# Fitting a minibinder to a phage protein from Myxococcaceae

A protein surface that mixes oily and charged side chains poses a chemical problem: a partner must cover the nonpolar parts without stranding polar groups away from water. The site on this phage protein from Myxococcaceae is such a surface, with leucines and isoleucines lying near arginines, lysines and glutamate.

The target sequence, possibly one domain of the protein, is: MSLKDRLSKSKHKLIEQVTIDGERINLCRPTNPERLAVLDAAREAGEIGEDNKPLTNEGGLRLIARVVAAVAYDPETGERVFNPTDSADIETVYRAPWLEDVSKPAIAALHPNLEEVRGNS

The starting 87-residue minibinder is: NAAIEELYEFFEEMEEDFLEFLDEAEELSDEEKEEFKEKWKEAKEEFEEAIEKYKGSGPDDTKVRIQIFGFMAANVMLIYLDLGLEV

The two are predicted to dock like this:
Amino acid sequence: MSLKDRLSKSKHKLIEQVTIDGERINLCRPTNPERLAVLDAAREAGEIGEDNKPLTNEGGLRLIARVVAAVAYDPETGERVFNPTDSADIETVYRAPWLEDVSKPAIAALHPNLEEVRGNS
Amino acid sequence: NAAIEELYEFFEEMEEDFLEFLDEAEELSDEEKEEFKEKWKEAKEEFEEAIEKYKGSGPDDTKVRIQIFGFMAANVMLIYLDLGLEV
């Protein structure tokens, strides 16, 4: 595997690895374009309003599912497990019995890290 | 009500982390910090209102816990999405 291949598999910052139903999943900090894409998709789907607040409990849970899809990566392939802009994938995550279990560490994945921010200066 | 206490403890842990981040985040202006604090205050008020609204539904009601968790987590996730864009 070439250096280009290794760097092209370049990974998001791993925040936490979790185990759900015996499967390991990496929860990674989203990039700024990925953060914007989640917000745009949530607004387009009607999950949040103009003030970026959930309008209903169902909208909030679907937003949670969309965030989970955005941060969850397969540790073996480095690829995203779910597509956060694919309505079928969002429905799968939204209905999953494990949604709450993954959502807590997913919140931690969204949290900015000051050491990483300052390390870029 | 053990389920609600767990949600409250989790929210308080996130609040401590959030406020510590803002206190140390020189990358944000004072105005930006106040805007995020106001967003957090609103999220906290909605979380507390959800607790009060559903408090009498009985212990371990899964539907009630999911509804309270949904409001809490969605609002916090939205704040953290925005916060990451600003730093």
């Amino acid at each position: 595997m070439s250096l280009k291949d290794r760097l092209s598999k370049s990974k998001h910052k791993l925040i936490e690895q979790v185990t759900i139903d015996g499967e390991r999943i990496n929860l990674c900090r989203p990039t700024n374009p990925e953060r914007l894409a989640v917000l745009d998709a949530a607004r387009e789907a009607g999950e949040i309003g103009e003030d970026n607040k959930p309008l209903t409990n169902e909208g909030g849970l679907r937003l949670i599912a969309r965030v989970v899809a955005a941060v969850a990566y397969d540790p073996e392939t480095g690829e995203r497990v779910f597509n956060p802009t694919d309505s079928a994938d969002i429905e799968t995550v939204y209905r999953a019995p494990w949604l709450e279990d993954v959502s807590k560490p997913a919140i931690a994945a969204l949290h900015p890290n000051l050491e990483e921010v300052r390390g870029n200066s | 009500n053990a389920a609600i206490e767990e949600l409250y403890e989790f929210f308080e842990e996130m609040e401590e982390d959030f406020l510590e981040f803002l206190d140390e985040a020189e990358e944000l202006s004072d105005e930006e910090k106040e805007e995020f604090k106001e967003k957090w205050k609103e999220a906290k008020e909605e979380f507390e209102e959800a607790i009060e609204k559903y408090k009498g539904s009985g212990p371990d009601d899964t539907k009630v816990r999911i509804q309270i968790f949904g409001f809490m987590a969605a609002n916090v996730m939205l704040i953290y999405l925005d916060l990451g864009l600003e730093v």

Every structure here, and every gain, loss or tie, is computed rather than measured. The binder meets the target mainly through its third helix, helped by its first. Each variant adds mutations to the incumbent, the best design so far, and is compared with it.

## F71N and V76I

F71N with V76I likely favors complex formation. Both sit in binder helix 3. F71 lay against target N57, whereas the smaller, polar N71 only grazes N57 and P54. I76 keeps the valine's contact with target I107 and adds a methylene group. Better nonpolar packing or the removal of an aromatic ring from polar surroundings could explain the gain, but neither mutation is tested alone. Both enter the incumbent.

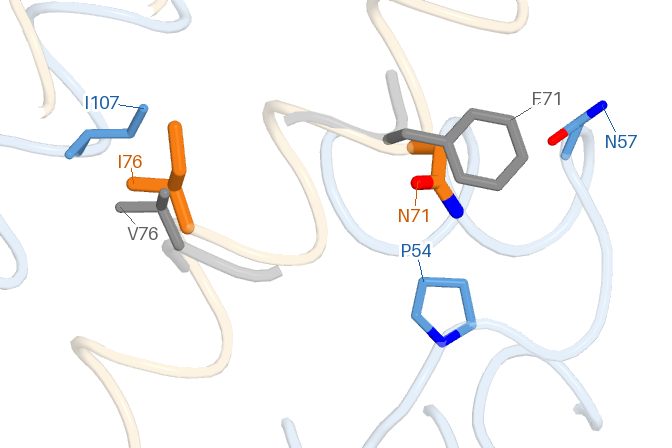
F71N and V76I near target P54, N57 and I107, with old side chains in gray, new ones in orange and target residues in blue. The close-ups each come from a single predicted structure, whose polar contacts are dashed; the text goes by what most predictions agree on, which may be fewer bonds.

## Q67S

Our model estimates that Q67S leaves binding about the same. In helix 3, serine touches target N57 just as glutamine did, suggesting that this contact needs no long side chain. Elsewhere, binder F21 loses touch with target H111. The incumbent stays.

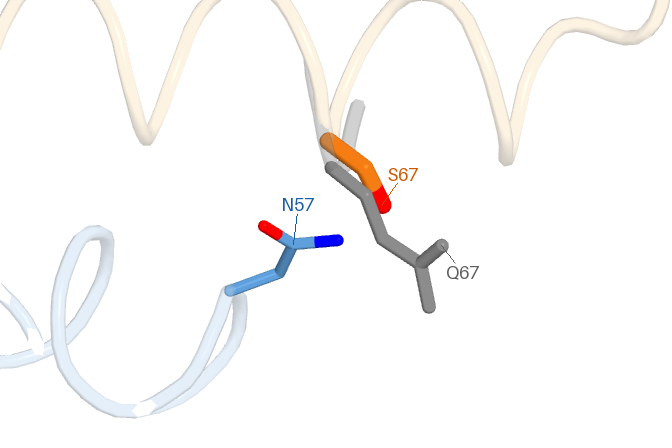
Q67S beside target N57.

## E26L and Q67E

If the binder takes on E26L and Q67E, its engagement with the target will likely be impaired. Loop residue E26 brushed target R118, while leucine makes no lasting contact. E67 keeps only a faint hold on target N57. Losing a negative charge near arginine could hurt, as could adding one at position 67, and the pair is dropped without separating the two.

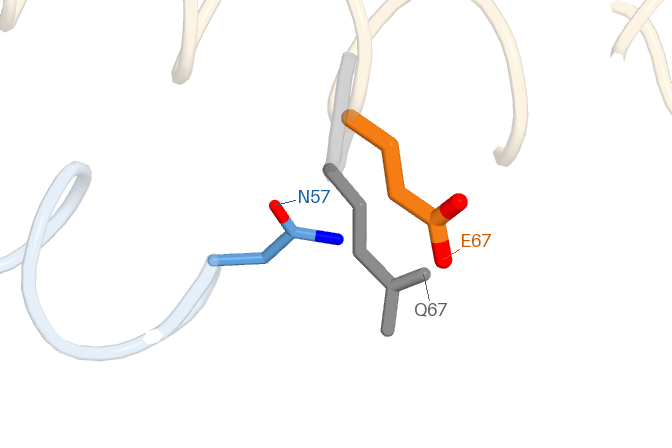
Q67E beside target N57.

## D82E

D82E: no predicted change in binding. This helix 3 residue hydrogen-bonds to N52 in a target loop, whether it is aspartate or glutamate. Both offer a carboxylate, and the site seems to accommodate the extra length. The incumbent keeps D82.

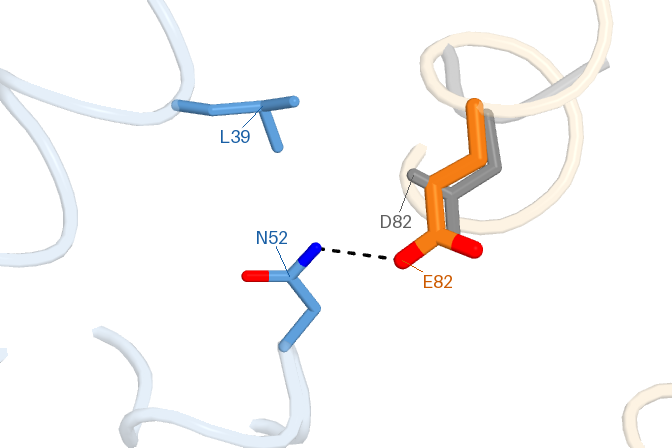
D82E near target L39 and N52.

## M77K

M77K likely disfavors complex formation strongly. From helix 3, methionine reaches among target L63, I64, V67, S103, I107 and L110. With lysine, no reliable bound arrangement emerges. The two side chains are similarly long and flexible, but lysine ends in a charge that is costly to remove from water, and this largely nonpolar pocket presumably cannot repay that cost. M77 stays.

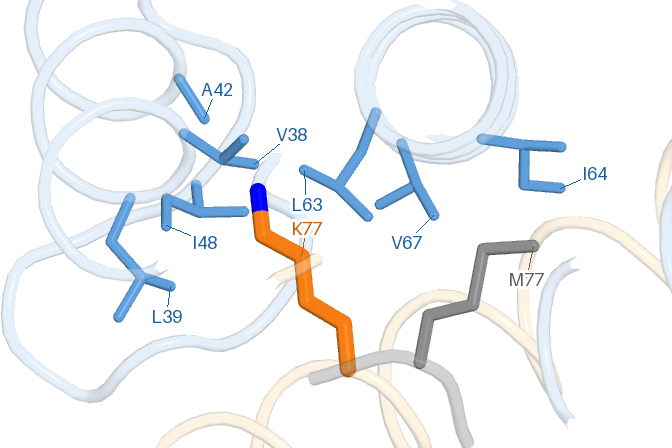
M77K, laid onto the earlier design's pose, near target residues including L63, I64 and V67.

## G70W

Our model estimates that G70W makes little difference to binding. The helix 3 glycine hardly reached target G60, L61 and I64, while tryptophan rests against L61, I64, L99 and E100. Binder D17 also gains a backbone hydrogen bond to target H111. However, binder E46, I66 and N75 lose their contacts with target K53, L61 and P54, respectively. The gains and losses may cancel, and G70 is kept.

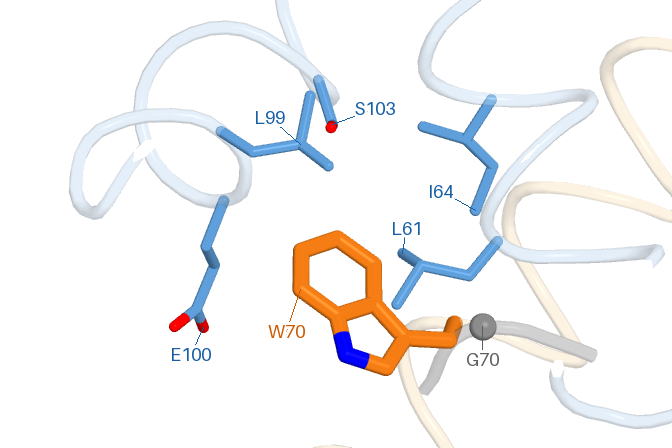
G70W among target L61, I64, L99, E100 and S103.

## L78K and L85A

If the binder takes on L78K and L85A, its engagement will likely be severely impaired. Along helix 3, L78 nestled against target I48, K53, P54 and L63, and L85 against target N32, R35 and L36. K78 merely skims target L39 and N52, and A85 has no persistent partner. The binder changes position, losing contacts made by its I76, M77 and Y80. Stripping away nonpolar packing plausibly causes this, though each mutation's share is unknown. Both leucines stay.

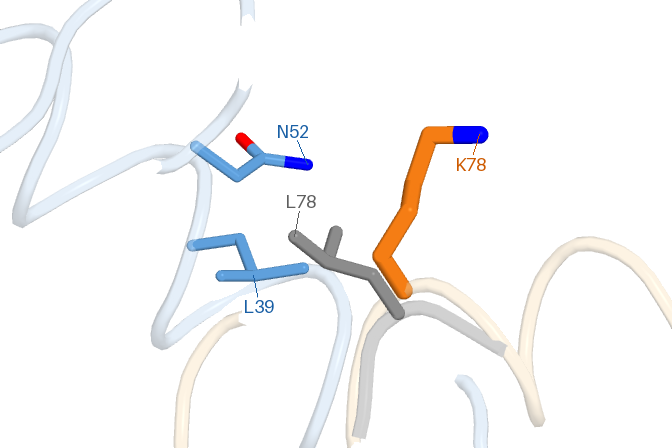
L78K near target L39 and N52, with the old binder laid onto the new pose.

## R65W and I76F

R65W with I76F: a worse binder, by prediction. In helix 3, R65 formed a salt bridge with target E100, and tryptophan touches that glutamate without balancing its charge. F76 still meets target I107, while binder N75 loses target P54. The missing ion pair or the bulkier ring at 76 could be responsible. Neither mutation is kept.

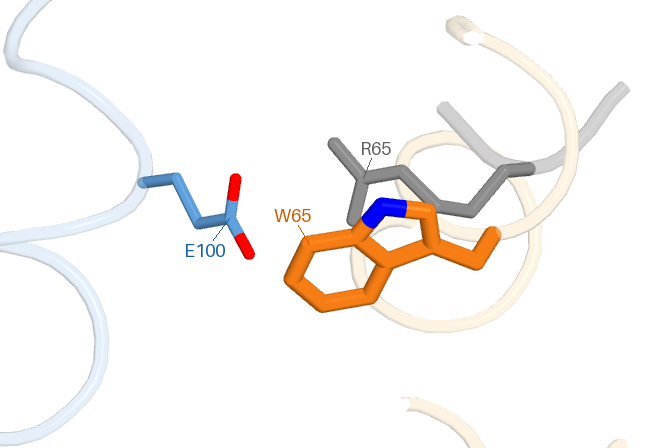
R65W beside target E100.

## L81E

L81E likely weighs heavily against complex formation. This helix 3 leucine lies against target R35, L39 and L110, and the glutamate variant has no dependable docked structure. The nearby arginine might seem to invite an acid, but the flanking leucines suggest a spot that needs hydrocarbon, where a carboxylate would be poorly solvated. The incumbent is unchanged.

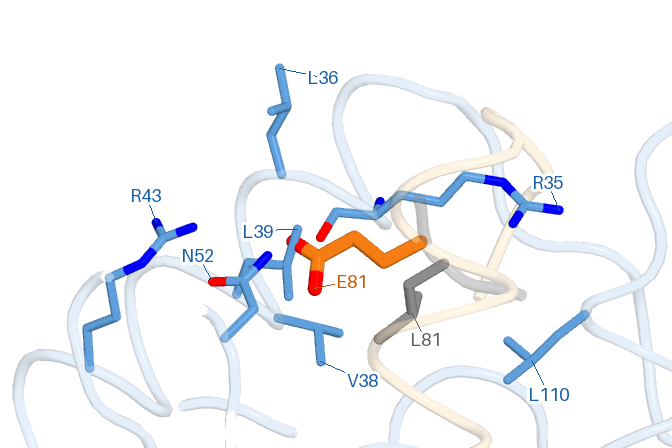
L81E, laid onto the earlier design's pose, near target residues including R35, L39 and L110.

## L81P

Our model estimates that L81P greatly diminishes binding. The binder settles differently, with proline touching target N32, R35 and L36 but missing L39 and L110. Binder F69 trades target E100 for I64 and I107, and binder E42 loses its salt bridge to target K53. Proline lacks both leucine's reach and the backbone NH that a helix uses for hydrogen bonding, so being uncharged is apparently not enough. L81 stays.

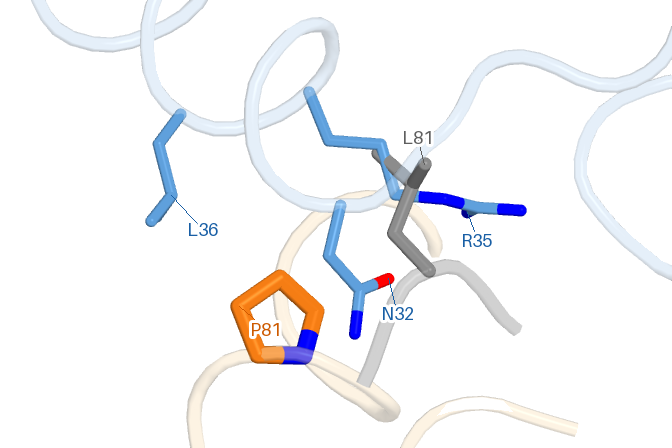
L81P near target N32, R35 and L36, with the old binder laid onto the new pose.

## A25L

If the binder takes on A25L, its engagement will likely be enhanced. The alanine, in the loop after helix 1, lightly touched target L114 and R118. Leucine has no consistent target contact, and binder E46 loses its salt bridge to target K53. The contacts therefore do not explain the gain, although an effect on the binder's own loop is conceivable. A25L joins F71N and V76I in the incumbent.

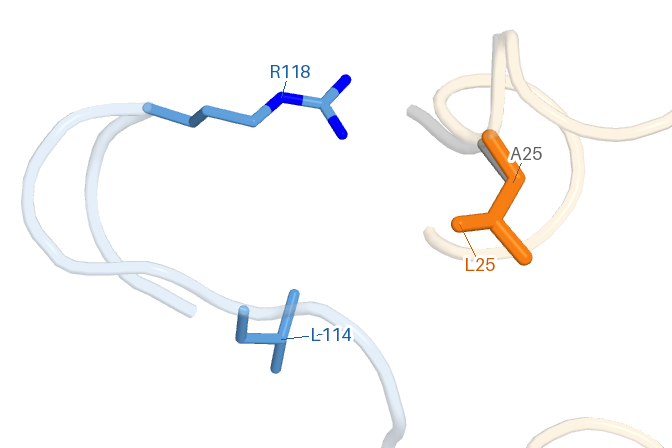
A25L near target L114 and R118.

## Y80F

Y80F: a predicted loss of binding. In helix 3, either ring lies against target I107, L110 and H111, and the backbone hydrogen bond to target R35 survives. What disappears with the hydroxyl is the hydrogen bond to H111. That bond probably accounts for tyrosine's advantage, despite a new contact between binder D17 and the same histidine. Y80 stays.

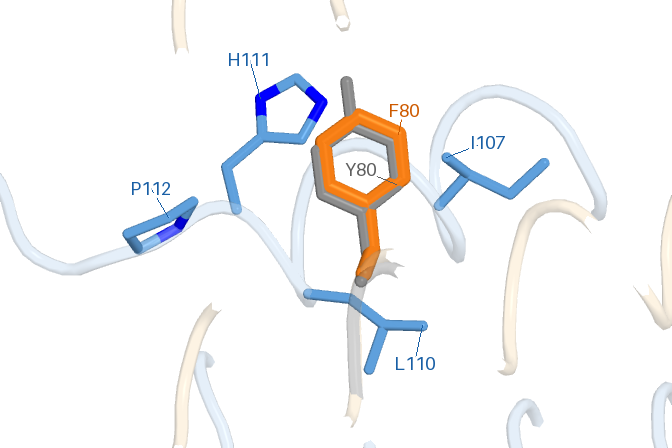
Y80F beside target I107, L110, H111 and P112.

## R65H and G84S

R65H with G84S likely disfavors complex formation. In helix 3, histidine replaces the salt bridge to target E100 with a hydrogen bond. Serine goes beyond glycine's glancing contacts, touching target P112 and hydrogen-bonding to target R35 and the backbone of L110. Yet binder Y80 loses its backbone bond to R35, and binder F21 and A74 lose target H111 and L63, respectively. The new bonds seem not to cover the losses, but neither mutation can be singled out. Both are dropped.

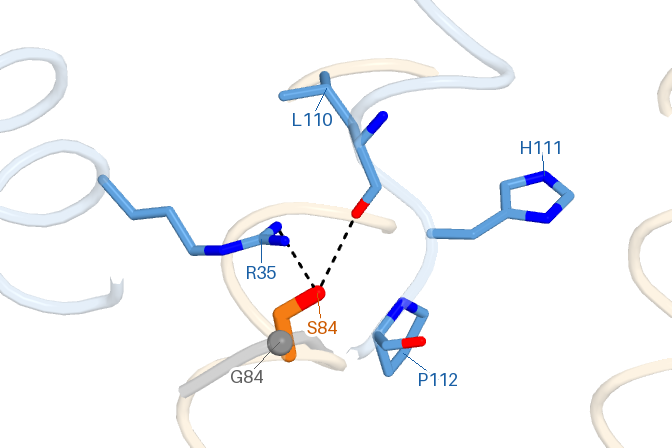
G84S among target R35, L110, H111 and P112.

## I66A and N71H

Our model estimates that I66A with N71H leaves binding roughly unchanged. Shortening helix 3 residue I66 loosens its contact with target L61. Meanwhile, H71 rests on target P54 and hydrogen-bonds to N57, both of which asparagine only grazed, and binder E46 regains its salt bridge to target K53. The mutations may offset each other, or each may matter little. The incumbent stands.

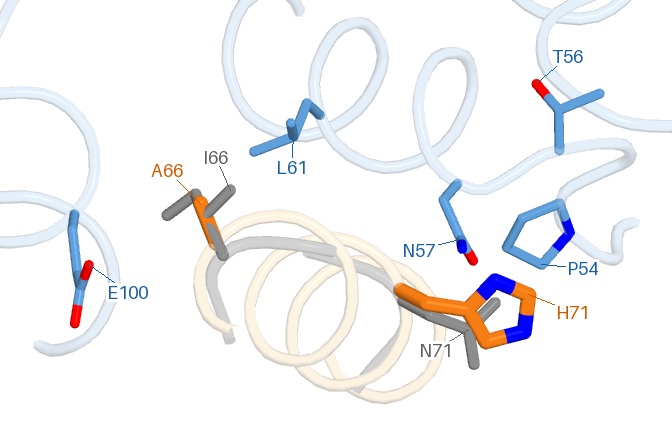
N71H and I66A near target residues including P54, N57 and L61.

## F21D and N71H

If the binder takes on F21D and N71H, its engagement will likely be weakened. From helix 1, F21 covered target H111, P112 and L114, while aspartate holds only H111, with a hydrogen bond. H71 touches target P54 but makes no bond to N57 here, and binder D82 loses its bond to target N52. The lost ring is a plausible cause, though this pair cannot establish it. Neither mutation is kept.

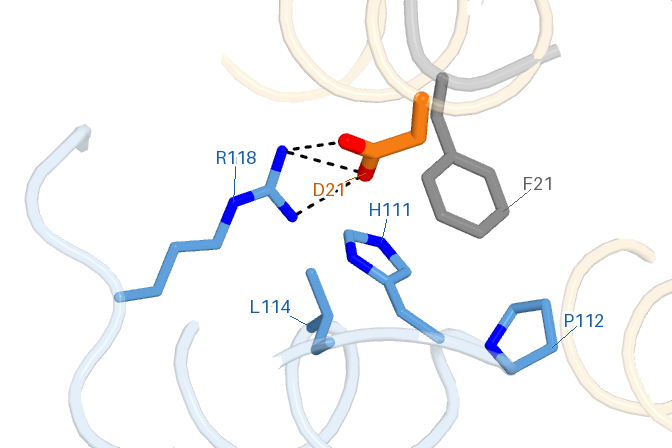
F21D near target H111, P112, L114 and R118.

## I66A and Y80F

I66A with Y80F: a weaker binder is expected. Again A66 scarcely reaches target L61, and F80 keeps its ring contacts but cannot hydrogen-bond to target H111. Binder A74 also loses target L63. Since Y80F alone is predicted to weaken binding, it could explain this result without any cost from I66A. The incumbent stays.

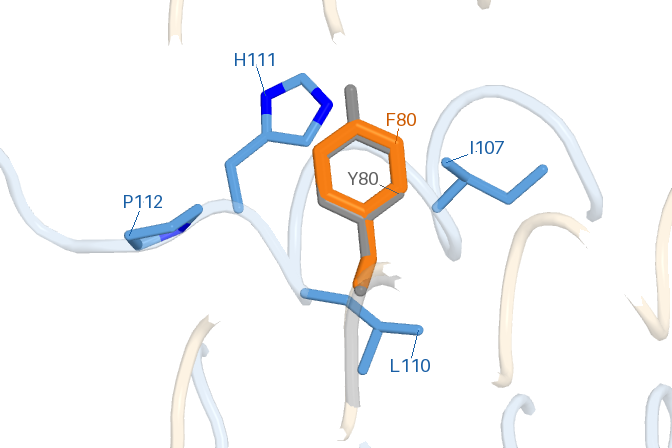
Y80F beside target I107, L110, H111 and P112.

## F21D

F21D alone likely disfavors complex formation. Aspartate again hydrogen-bonds to target H111 but gives up P112 and L114, and binder L25 moving against P112 does not make up the difference. This mutation thus suffices for a loss, suggesting that the target loop prefers broad nonpolar cover to a small, charged partner. F21 stays.

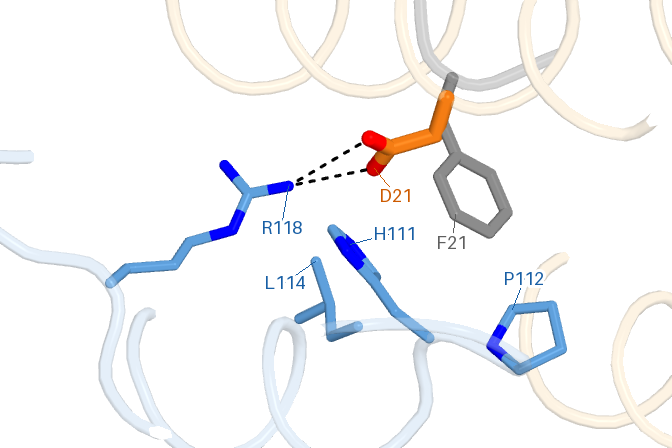
F21D near target H111, P112, L114 and R118.

## What this target wants from a binder

The best design carries A25L, F71N and V76I, and is predicted to bind far better than the start, with a confidently modelled interface.

Its sequence is: NAAIEELYEFFEEMEEDFLEFLDELEELSDEEKEEFKEKWKEAKEEFEEAIEKYKGSGPDDTKVRIQIFGNMAANIMLIYLDLGLEV

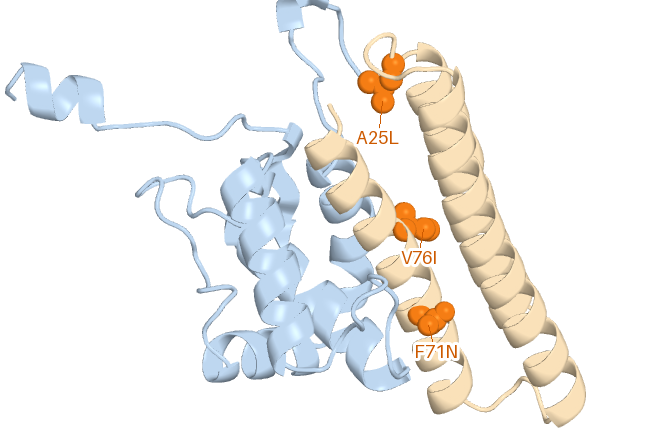
The whole final complex, with the target in pale blue, the binder in pale orange and side chains that differ from the start as orange spheres.

The predictions favor a nonpolar core on binder helix 3. Methionine at 77 fills the pocket around target I64, V67, I107 and L110, and leucine at 81 meets target R35, L39 and L110. Leucines at 78 and 85 extend this surface, although they are tested only together. Charge at 77 or 81, proline at 81 and the L78K/L85A pair bring the largest predicted losses.

Around target H111, the predictions favor aromatic residues: tyrosine at binder position 80, with its hydroxyl intact, and phenylalanine rather than aspartate at 21. Arginine at 65, paired with target E100, is worth retaining, though both replacements come with a second mutation. N71 and I76 are favored as a pair, and L25 is favored for reasons the contacts leave open.

Binder positions 67, 70 and 82 are more forgiving, accepting serine, tryptophan and glutamate, respectively, with little predicted effect. Added contacts alone do not assure a gain here, and the predictions favor preserving the nonpolar core and the polar bonds that border it.